Side-chain replacements in a minibinder for SSU72

The target is the RNA polymerase II subunit A C-terminal domain phosphatase SSU72 from Candida glabrata.

Target sequence: MDQKQALKFCTVCASNNNRSMESHRILQEAGYEVSSYGTGSAVRLPGLSFDKPNVYPFGTPYNDIYNDLLSQSAERYKANGLLQMLDRNRRLKKAPEKWQEGTKTFDFVFTCEERCFDAVCEDLMNRGGRLNKIVHVINIDIRDDNENAKIGGRAILELANMLNEKVSECEQNDTLFEDCILDILTKWQEAHPQLPCLYAPSYY

Starting binder: PREEDIAQTIVFKFKYDGEVYIFEIYLYKDGTFEGELFLAIDDPSGPLGYIYELLLTADLSEADVKRFREIHPNYNLLFEEVLRFA

Predicted structure:
């Protein structure tokens, strides 16, 4: 009778540092089961000069990245907010994780830009849909800065709440959630016209 | 597409006969739908690794969109259904 599983959420950006992690924090604080990933080739952060970014392999602990930036310049990296960002990240999980290497399945995946959306959709397509398990991939364009990551994360929480409520309702009514998703996204988009979205119904 | 009139965009990325296709469905604010089918051509020098070649456009009903979502995991059937609008 009561065999409902909790929804599994996922947030994705390029480096798994800012947009996906602020959304991860917000969703986790609200009590959701959430994972997060990056789709880029490496973990990239601004450096002390424009032409010298900080680059790490995925899997490098956030604590090691934090200490590396601290040793370069505590003053500069406190002033630009990166030490605070990494401190938040290391409290949430050990290291940035690469989407393409993940083995978990999710009900909803939020990406933060078209490049991430395409990378997730291509990876899922290449897996071949062997589990026949639907995953709703939703892209929400979020600029990669501190303020927009917060705005985007709150808007994602609102959408997650709407999705969670509708899934529960469809289970009780014995109706198909997939018939409701466009109405939910449309209503959400009207409330957030500054955050364009894309939707891909995909399969594991 | 009528970009300022788009309420939602649905994306289907799939393989057929060794090629990658993208079928985009636009829901417009007036409640109507339009579909566009693209061939993704490998372009390693490009920002996404592909360029998109438009193959067809179609006016779609709500029933058409529901049908596409229901058949999507079957890429061969999806391609065949999209091509009926050619």
């Amino acid at each position: 009778m009561d065999q409902k599983q909790a929804l599994k959420f996922c947030t994705v950006c390029a480096s798994n540092n800012n947009r996906s992690m602020e959304s991860h924090r917000i969703l986790q604080e609200a009590g959701y089961e959430v994972s997060s990933y990056g789709t880029g080739s490496a973990v990239r952060l601004p450096g002390l000069s424009f032409d010298k970014p900080n680059v790490y392999p995925f899997g490098t602990p956030y604590n090691d990245i934090y200490n590396d930036l601290l040793s370069q310049s505590a003053e500069r990296y406190k002033a630009n907010g990166l030490l605070q960002m990494l401190d938040r990240n290391r409290r949430l999980k050990k290291a940035p994780e690469k989407w393409q290497e993940g083995t978990k399945t999710f009900d909803f995946v939020f990406t933060c830009e078209e490049r991430c959306f395409d990378a997730v959709c291509e990876d899922l397509m290449n897996r071949g849909g062997r589990l026949n398990k639907i995953v709703h991939v939703i892209n929400i364009d979020i600029r990669d800065d501190n303020e927009n990551a917060k705005i985007g994360g709150r808007a994602i929480l609102e959408l997650a709440n709407m999705l969670n409520e509708k899934v529960s309702e469809c289970e009780q009514n014995d109706t198909l959630f997939e018939d409701c998703i466009l109405d939910i996204l449309t209503k959400w988009q009207e409330a957030h016209p500054q955050l364009p979205c894309l939707y891909a119904p995909s399969y594991y | 597409p009528r970009e300022e009139d788009i309420a939602q965009t649905i994306v289907f990325k799939f393989k057929y006969d060794g090629e990658v296709y993208i079928f985009e469905i636009y829901l417009y604010k007036d409640g109507t739908f339009e579909g566009e089918l693209f061939l993704a051509i490998d372009d390693p020098s490009g920002p996404l690794g592909y360029i998109y070649e438009l193959l067809l456009t179609a006016d779609l009903s709500e029933a058409d969109v529901k049908r596409f979502r229901e058949i999507h995991p079957n890429y061969n059937l999806l391609f065949e259904e999209v091509l009926r609008f050619a």

Every structure and binding effect described here is computed, and none has been measured.

Q: What does Y52->K, on the binder's fourth strand, do to the starting design?

A: Computed binding goes up, and this mutant becomes the baseline. The tyrosine only grazes target D118, and the lysine finds no lasting partner. The contacts don't explain the gain, though a positive charge may suit this acidic neighborhood.

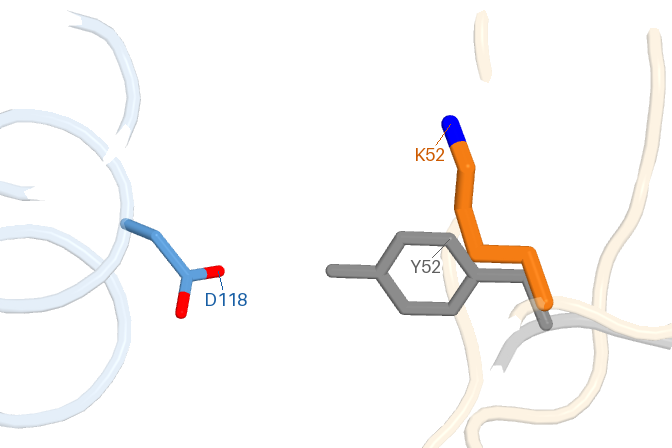
Y52->K near target D118, with the old side chain in gray, the new one in orange and the target in blue. Only one of the repeated predictions is pictured each time, with dashes for its possible hydrogen bonds; the discussion ignores those that don't recur across predictions.

Q: How does Q8->L, on the binder's first strand, compare?

A: It slightly outperforms the baseline in silico and is carried forward. Glutamine hydrogen-bonds to the backbone of target L185 and rests against L185 and T186. Leucine gives up that bond and lies against target L182 and L185, a greasy patch that probably prefers a nonpolar partner.

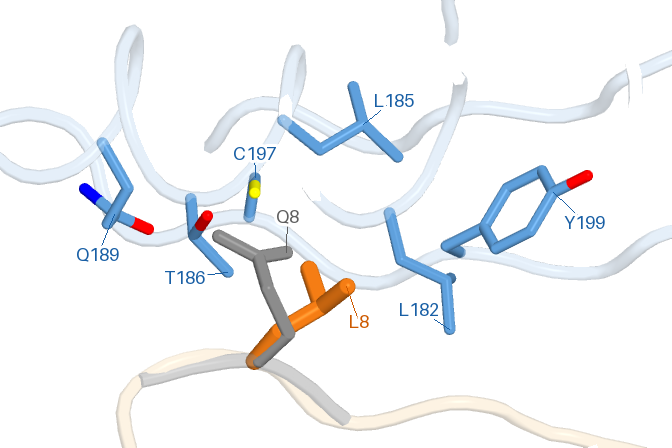
Q8->L beside target L182, L185 and T186.

Q: What about I10->T, L27->K and P73->N together?

A: Computed binding is about the same, so the baseline stays. On the first strand, the smaller T10 keeps target Y199 but loses L182 and P201. On the second, K27 turns a faint touch on target T186 into a hydrogen bond and forms a salt bridge with D183. Loop residue N73 adds a hydrogen bond to target N132. Gains and losses may cancel.

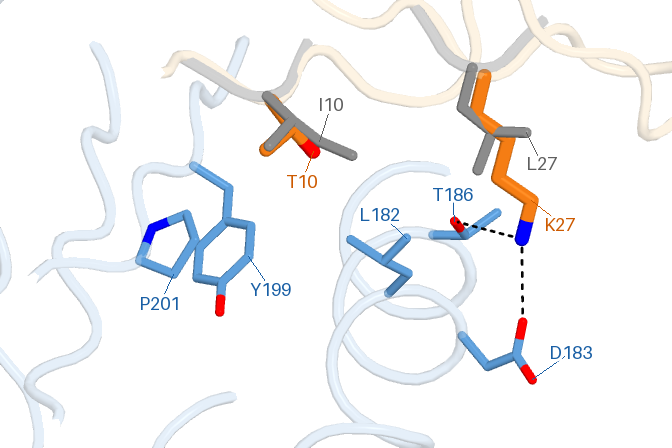
I10->T and L27->K with target L182, D183, T186, Y199 and P201.

Q: Does Y75->M, in the binder's second helix, change anything?

A: It is predicted to be harmless, but brings no gain and is not kept. Methionine leans on target M125 as the tyrosine does, so a long, flexible nonpolar chain seems able to stand in for the ring.

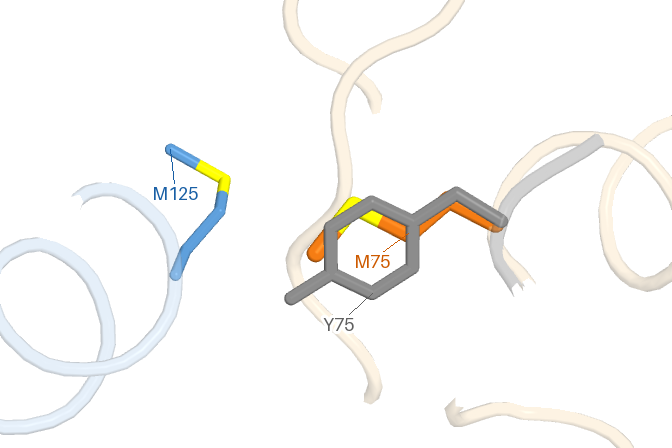
Y75->M next to target M125.

Q: What happens with L8->F, V11->G and V20->W?

A: Computed binding goes down sharply, and the mutant is dropped. F8 extends its reach to target T186, C197 and Y199, and second-strand W20 touches target E122 as well as M125. G11 keeps the backbone hydrogen bond to target Y199 but has no side chain to cover F117, and binder K13 loses its salt bridge to target D118. Glycine may loosen the first strand, although the bulky rings could share the blame.

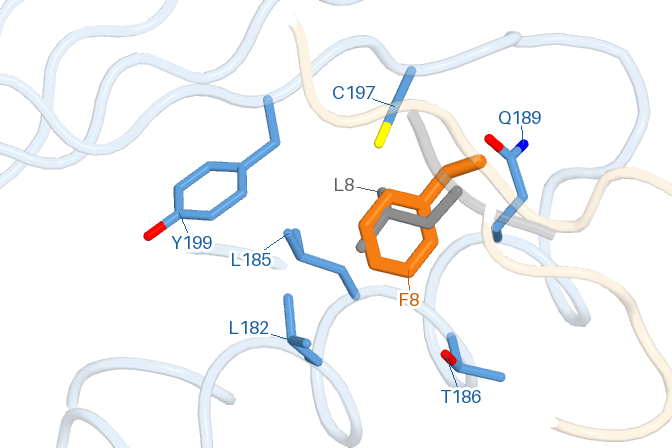
L8->F among target L182, L185, T186, C197 and Y199.

Q: And V11->F alone?

A: The mutant ties with the baseline in silico, so valine stays. Phenylalanine preserves the contact with target F117 and the backbone bond to Y199, and also reaches L198. There appears to be room for a ring here, but no reward for it.

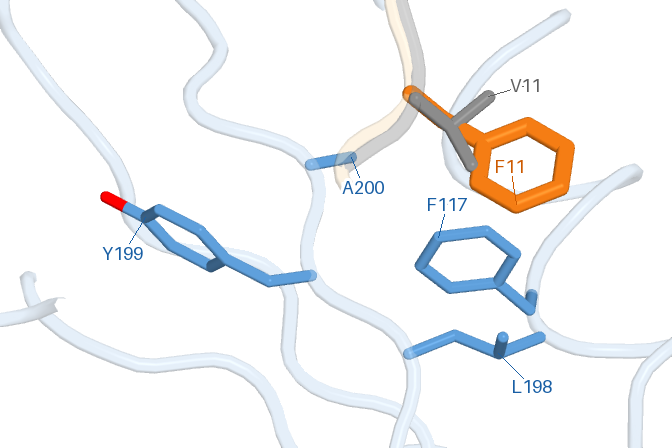
V11->F with target F117, L198 and Y199.

Q: How does R69->M, in the binder's first helix, fare?

A: Computed binding holds steady, and the replacement is set aside. Arginine hydrogen-bonds to the backbone of target E178 and touches L182, whereas methionine settles against target Y199 and P201. Binder K66 also loses its salt bridge to target D179. The new nonpolar contacts may make up for the polar ones.

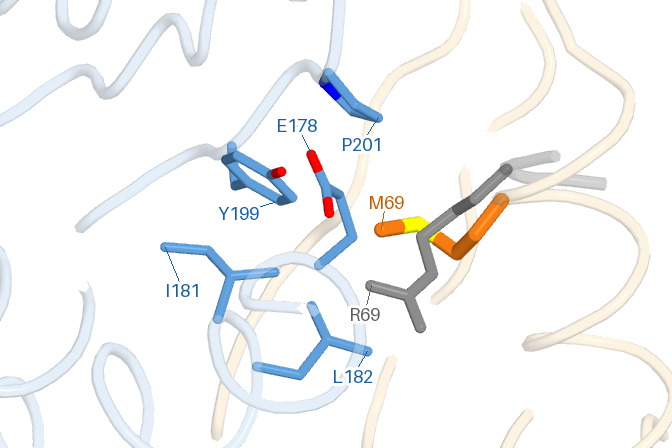
R69->M with target E178, L182, Y199 and P201.

Q: What comes of combining T9->R, H72->Q and P73->M?

A: The trio underperforms in silico and is discarded. First-strand R9 retains threonine's contacts with target L198 and Y199. In the loop, Q72 still bonds to the backbone of target P201, and M73 still meets Y203. Elsewhere, binder I10 slips off target P201 and binder R69 off target L182, but the contacts single out no culprit.

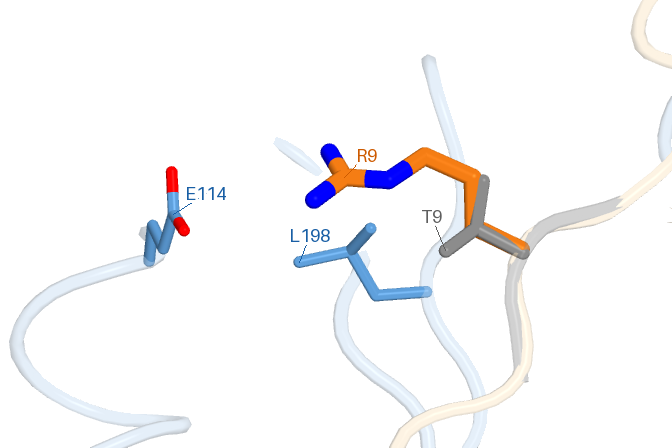
T9->R near target E114 and L198.

Q: What does the loop replacement H72->Y do?

A: It is predicted to be neutral, and histidine remains. Tyrosine exchanges the hydrogen bond to the backbone of target P201 for contact with S202 and Y203, apparently an even trade.

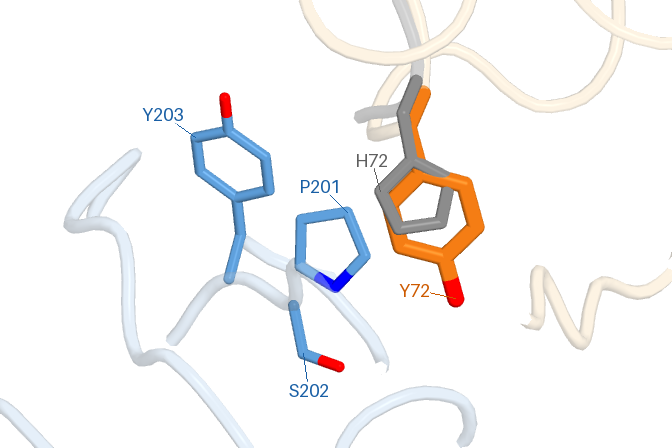
H72->Y alongside target P201, S202 and Y203.

Q: How about R69->K, H72->K and P73->N at once?

A: This combination is predicted to be very harmful and is not kept. The old residues engage target E178, L182, P201 and Y203, but the mutant cannot be placed reliably on the target, so its contacts can't be read. Since N73 is tolerated in an earlier mutant, suspicion falls on the lysines or on the combination.

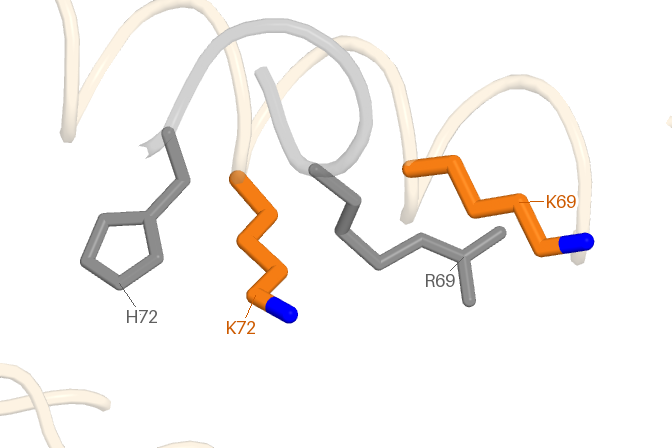
R69->K and H72->K, with the old binder laid onto the new pose and no target residue close enough to draw.

Q: What is the effect of I10->T, R69->L and V82->I?

A: Computed binding hardly moves, leaving the baseline in place. T10 again touches only target Y199. L69 keeps target L182 but cannot make arginine's hydrogen bond to E178. Binder position 82, in the second helix, has no stable target contact with either side chain.

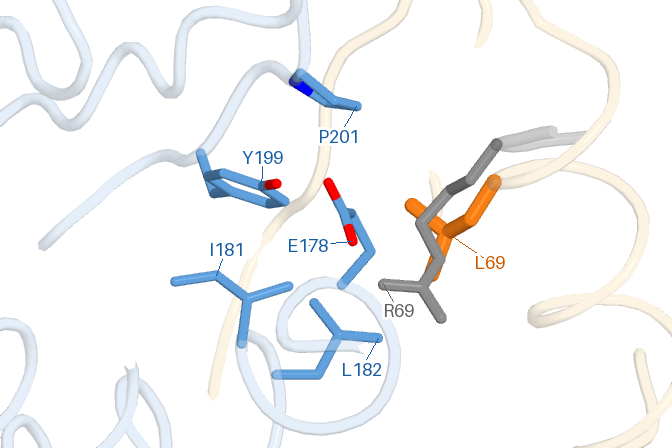
R69->L near target E178, I181 and L182.

Q: Does reversing a first-strand charge with K15->E matter?

A: The reversal is predicted to be harmless, though it is not adopted. Lysine lies along target M125 and hydrogen-bonds to N126, while glutamate merely brushes M125. Those lysine contacts seem to contribute little.

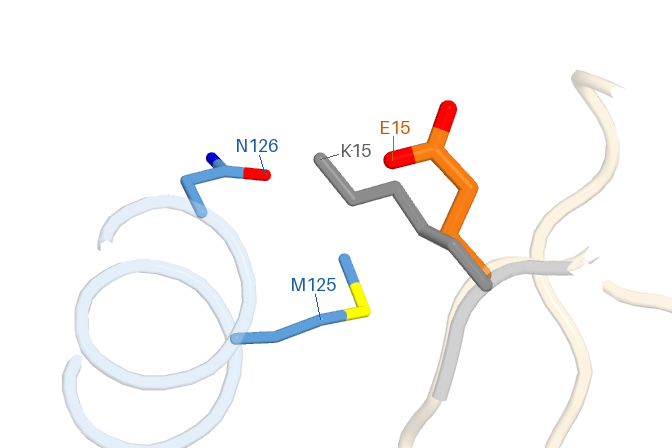
K15->E beside target M125 and N126.

Q: What if I10->T and R69->L come with P73->N?

A: Computed binding goes up slightly, and all three join the baseline. T10 and L69 again meet target Y199 and L182, respectively. Where proline simply rests on target Y203, asparagine adds a backbone hydrogen bond to it and a hydrogen bond to N132. Binder H72 loses its bond to target P201 but nestles against I134, P201 and S202. A better-seated loop may be the reason, though no mutant isolates any of these replacements.

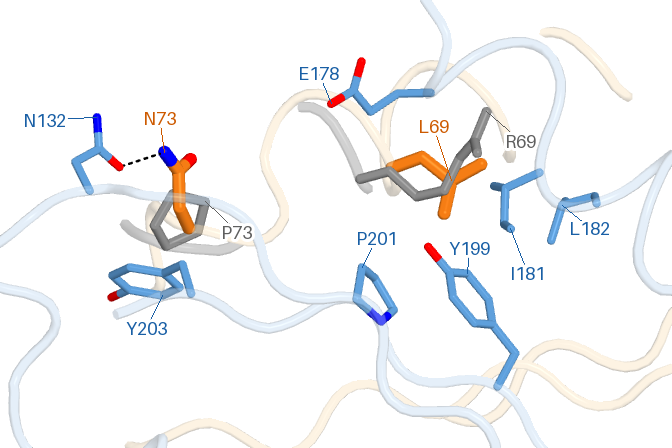
R69->L and P73->N with target N132, L182, P201 and Y203.

Q: How do V11->I, K13->F and L48->D perform together?

A: They underperform the new baseline in silico and are left behind. I11 keeps valine's contacts and adds target L198. First-strand F13 trades salt bridges with target D118 and E122 for nonpolar contact with F117, C121 and A200. Loop residue L48 lies against target E114, R115 and D118, whereas aspartate pairs with R115 but sits close to both acids. Either change in charge could be costly on this acidic surface.

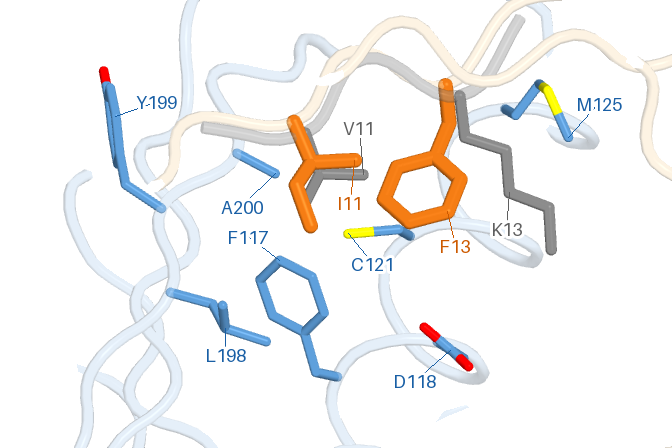
K13->F and V11->I with target F117, D118, C121, L198 and A200.

Q: What about K13->V by itself?

A: Computed binding goes down, so lysine stays. Valine still touches target M125 but cannot form the salt bridges to D118 and E122, and binder L48 loses contact with target E114 and D118. Valine generally suits a strand, so the likely cost is losing lysine's charge and reach.

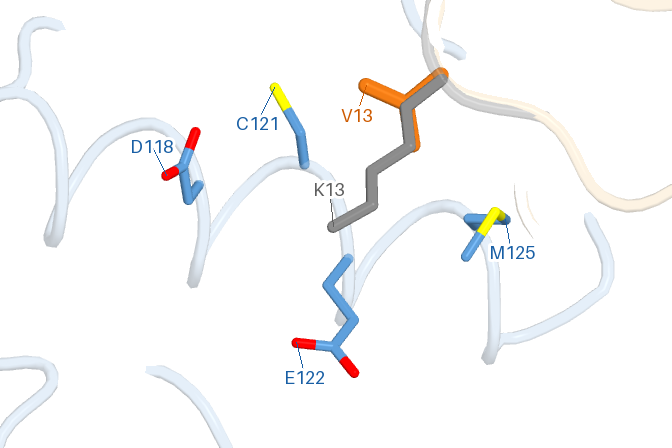
K13->V with target D118, E122 and M125.

Q: Where does Y75->L leave the design?

A: The replacement is predicted to be harmful and is rejected. In this baseline, tyrosine spans target M125 and Y203, while leucine reaches only Y203. Binder H72 also loses target P201 and S202, and binder N73 its backbone bond to target Y203. Methionine, tolerated on an earlier baseline, does touch M125, so reach may matter more than aromaticity.

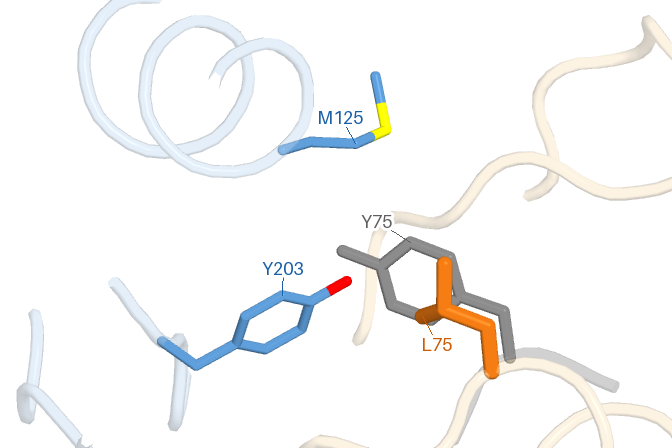
Y75->L with target M125 and Y203.

Q: What does Y50->F, on the binder's fourth strand, do?

A: Computed binding is essentially unchanged, and tyrosine is retained. Removing the hydroxyl removes a hydrogen bond to target D118, but the ring still sits against that residue. The bond appears dispensable.

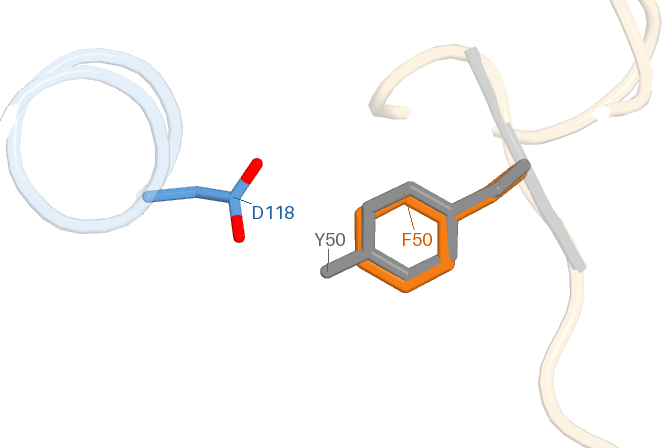
Y50->F next to target D118.

The best design carries Q8->L, I10->T, Y52->K, R69->L and P73->N, and it far outperforms the starting binder in silico.

Final binder: PREEDIALTTVFKFKYDGEVYIFEIYLYKDGTFEGELFLAIDDPSGPLGYIKELLLTADLSEADVKRFLEIHNNYNLLFEEVLRFA

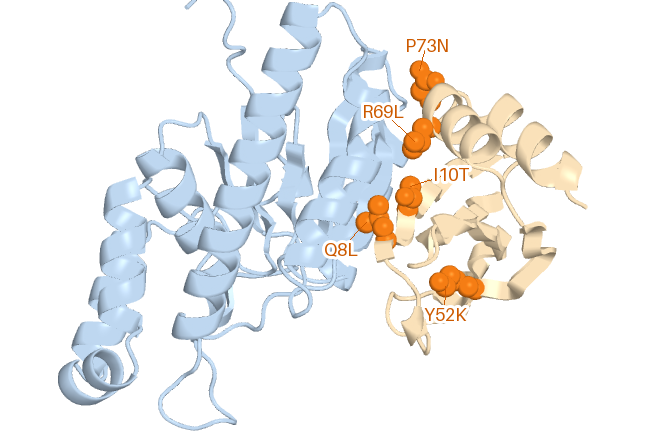
The final complex, with the target in pale blue, the binder in pale orange and side chains that differ from the start as orange spheres.

So what does SSU72 want from a binder? The predictions favor a first strand that pairs with the backbone of target Y199 through binder positions 9 and 11. Along it, they favor leucine at 8 for target L182 and L185, a nonpolar side chain such as valine or phenylalanine at 11 for target F117, and lysine at 13 for target D118 and E122. Lysine is also preferred to tyrosine at binder position 52, despite having no steady partner.

At binder position 75, the predictions favor a side chain long enough to reach target M125. They mildly prefer binder T10, L69 and N73 as a set, with the loop seated against target N132 and Y203, while the hydrogen bonds from binder K15 and Y50 look optional. They argue against an uncharged residue at 13 and leucine at 75. On the weaker evidence of combined replacements, they also discourage glycine at 11, an acid at 48, and lysines at both 69 and 72.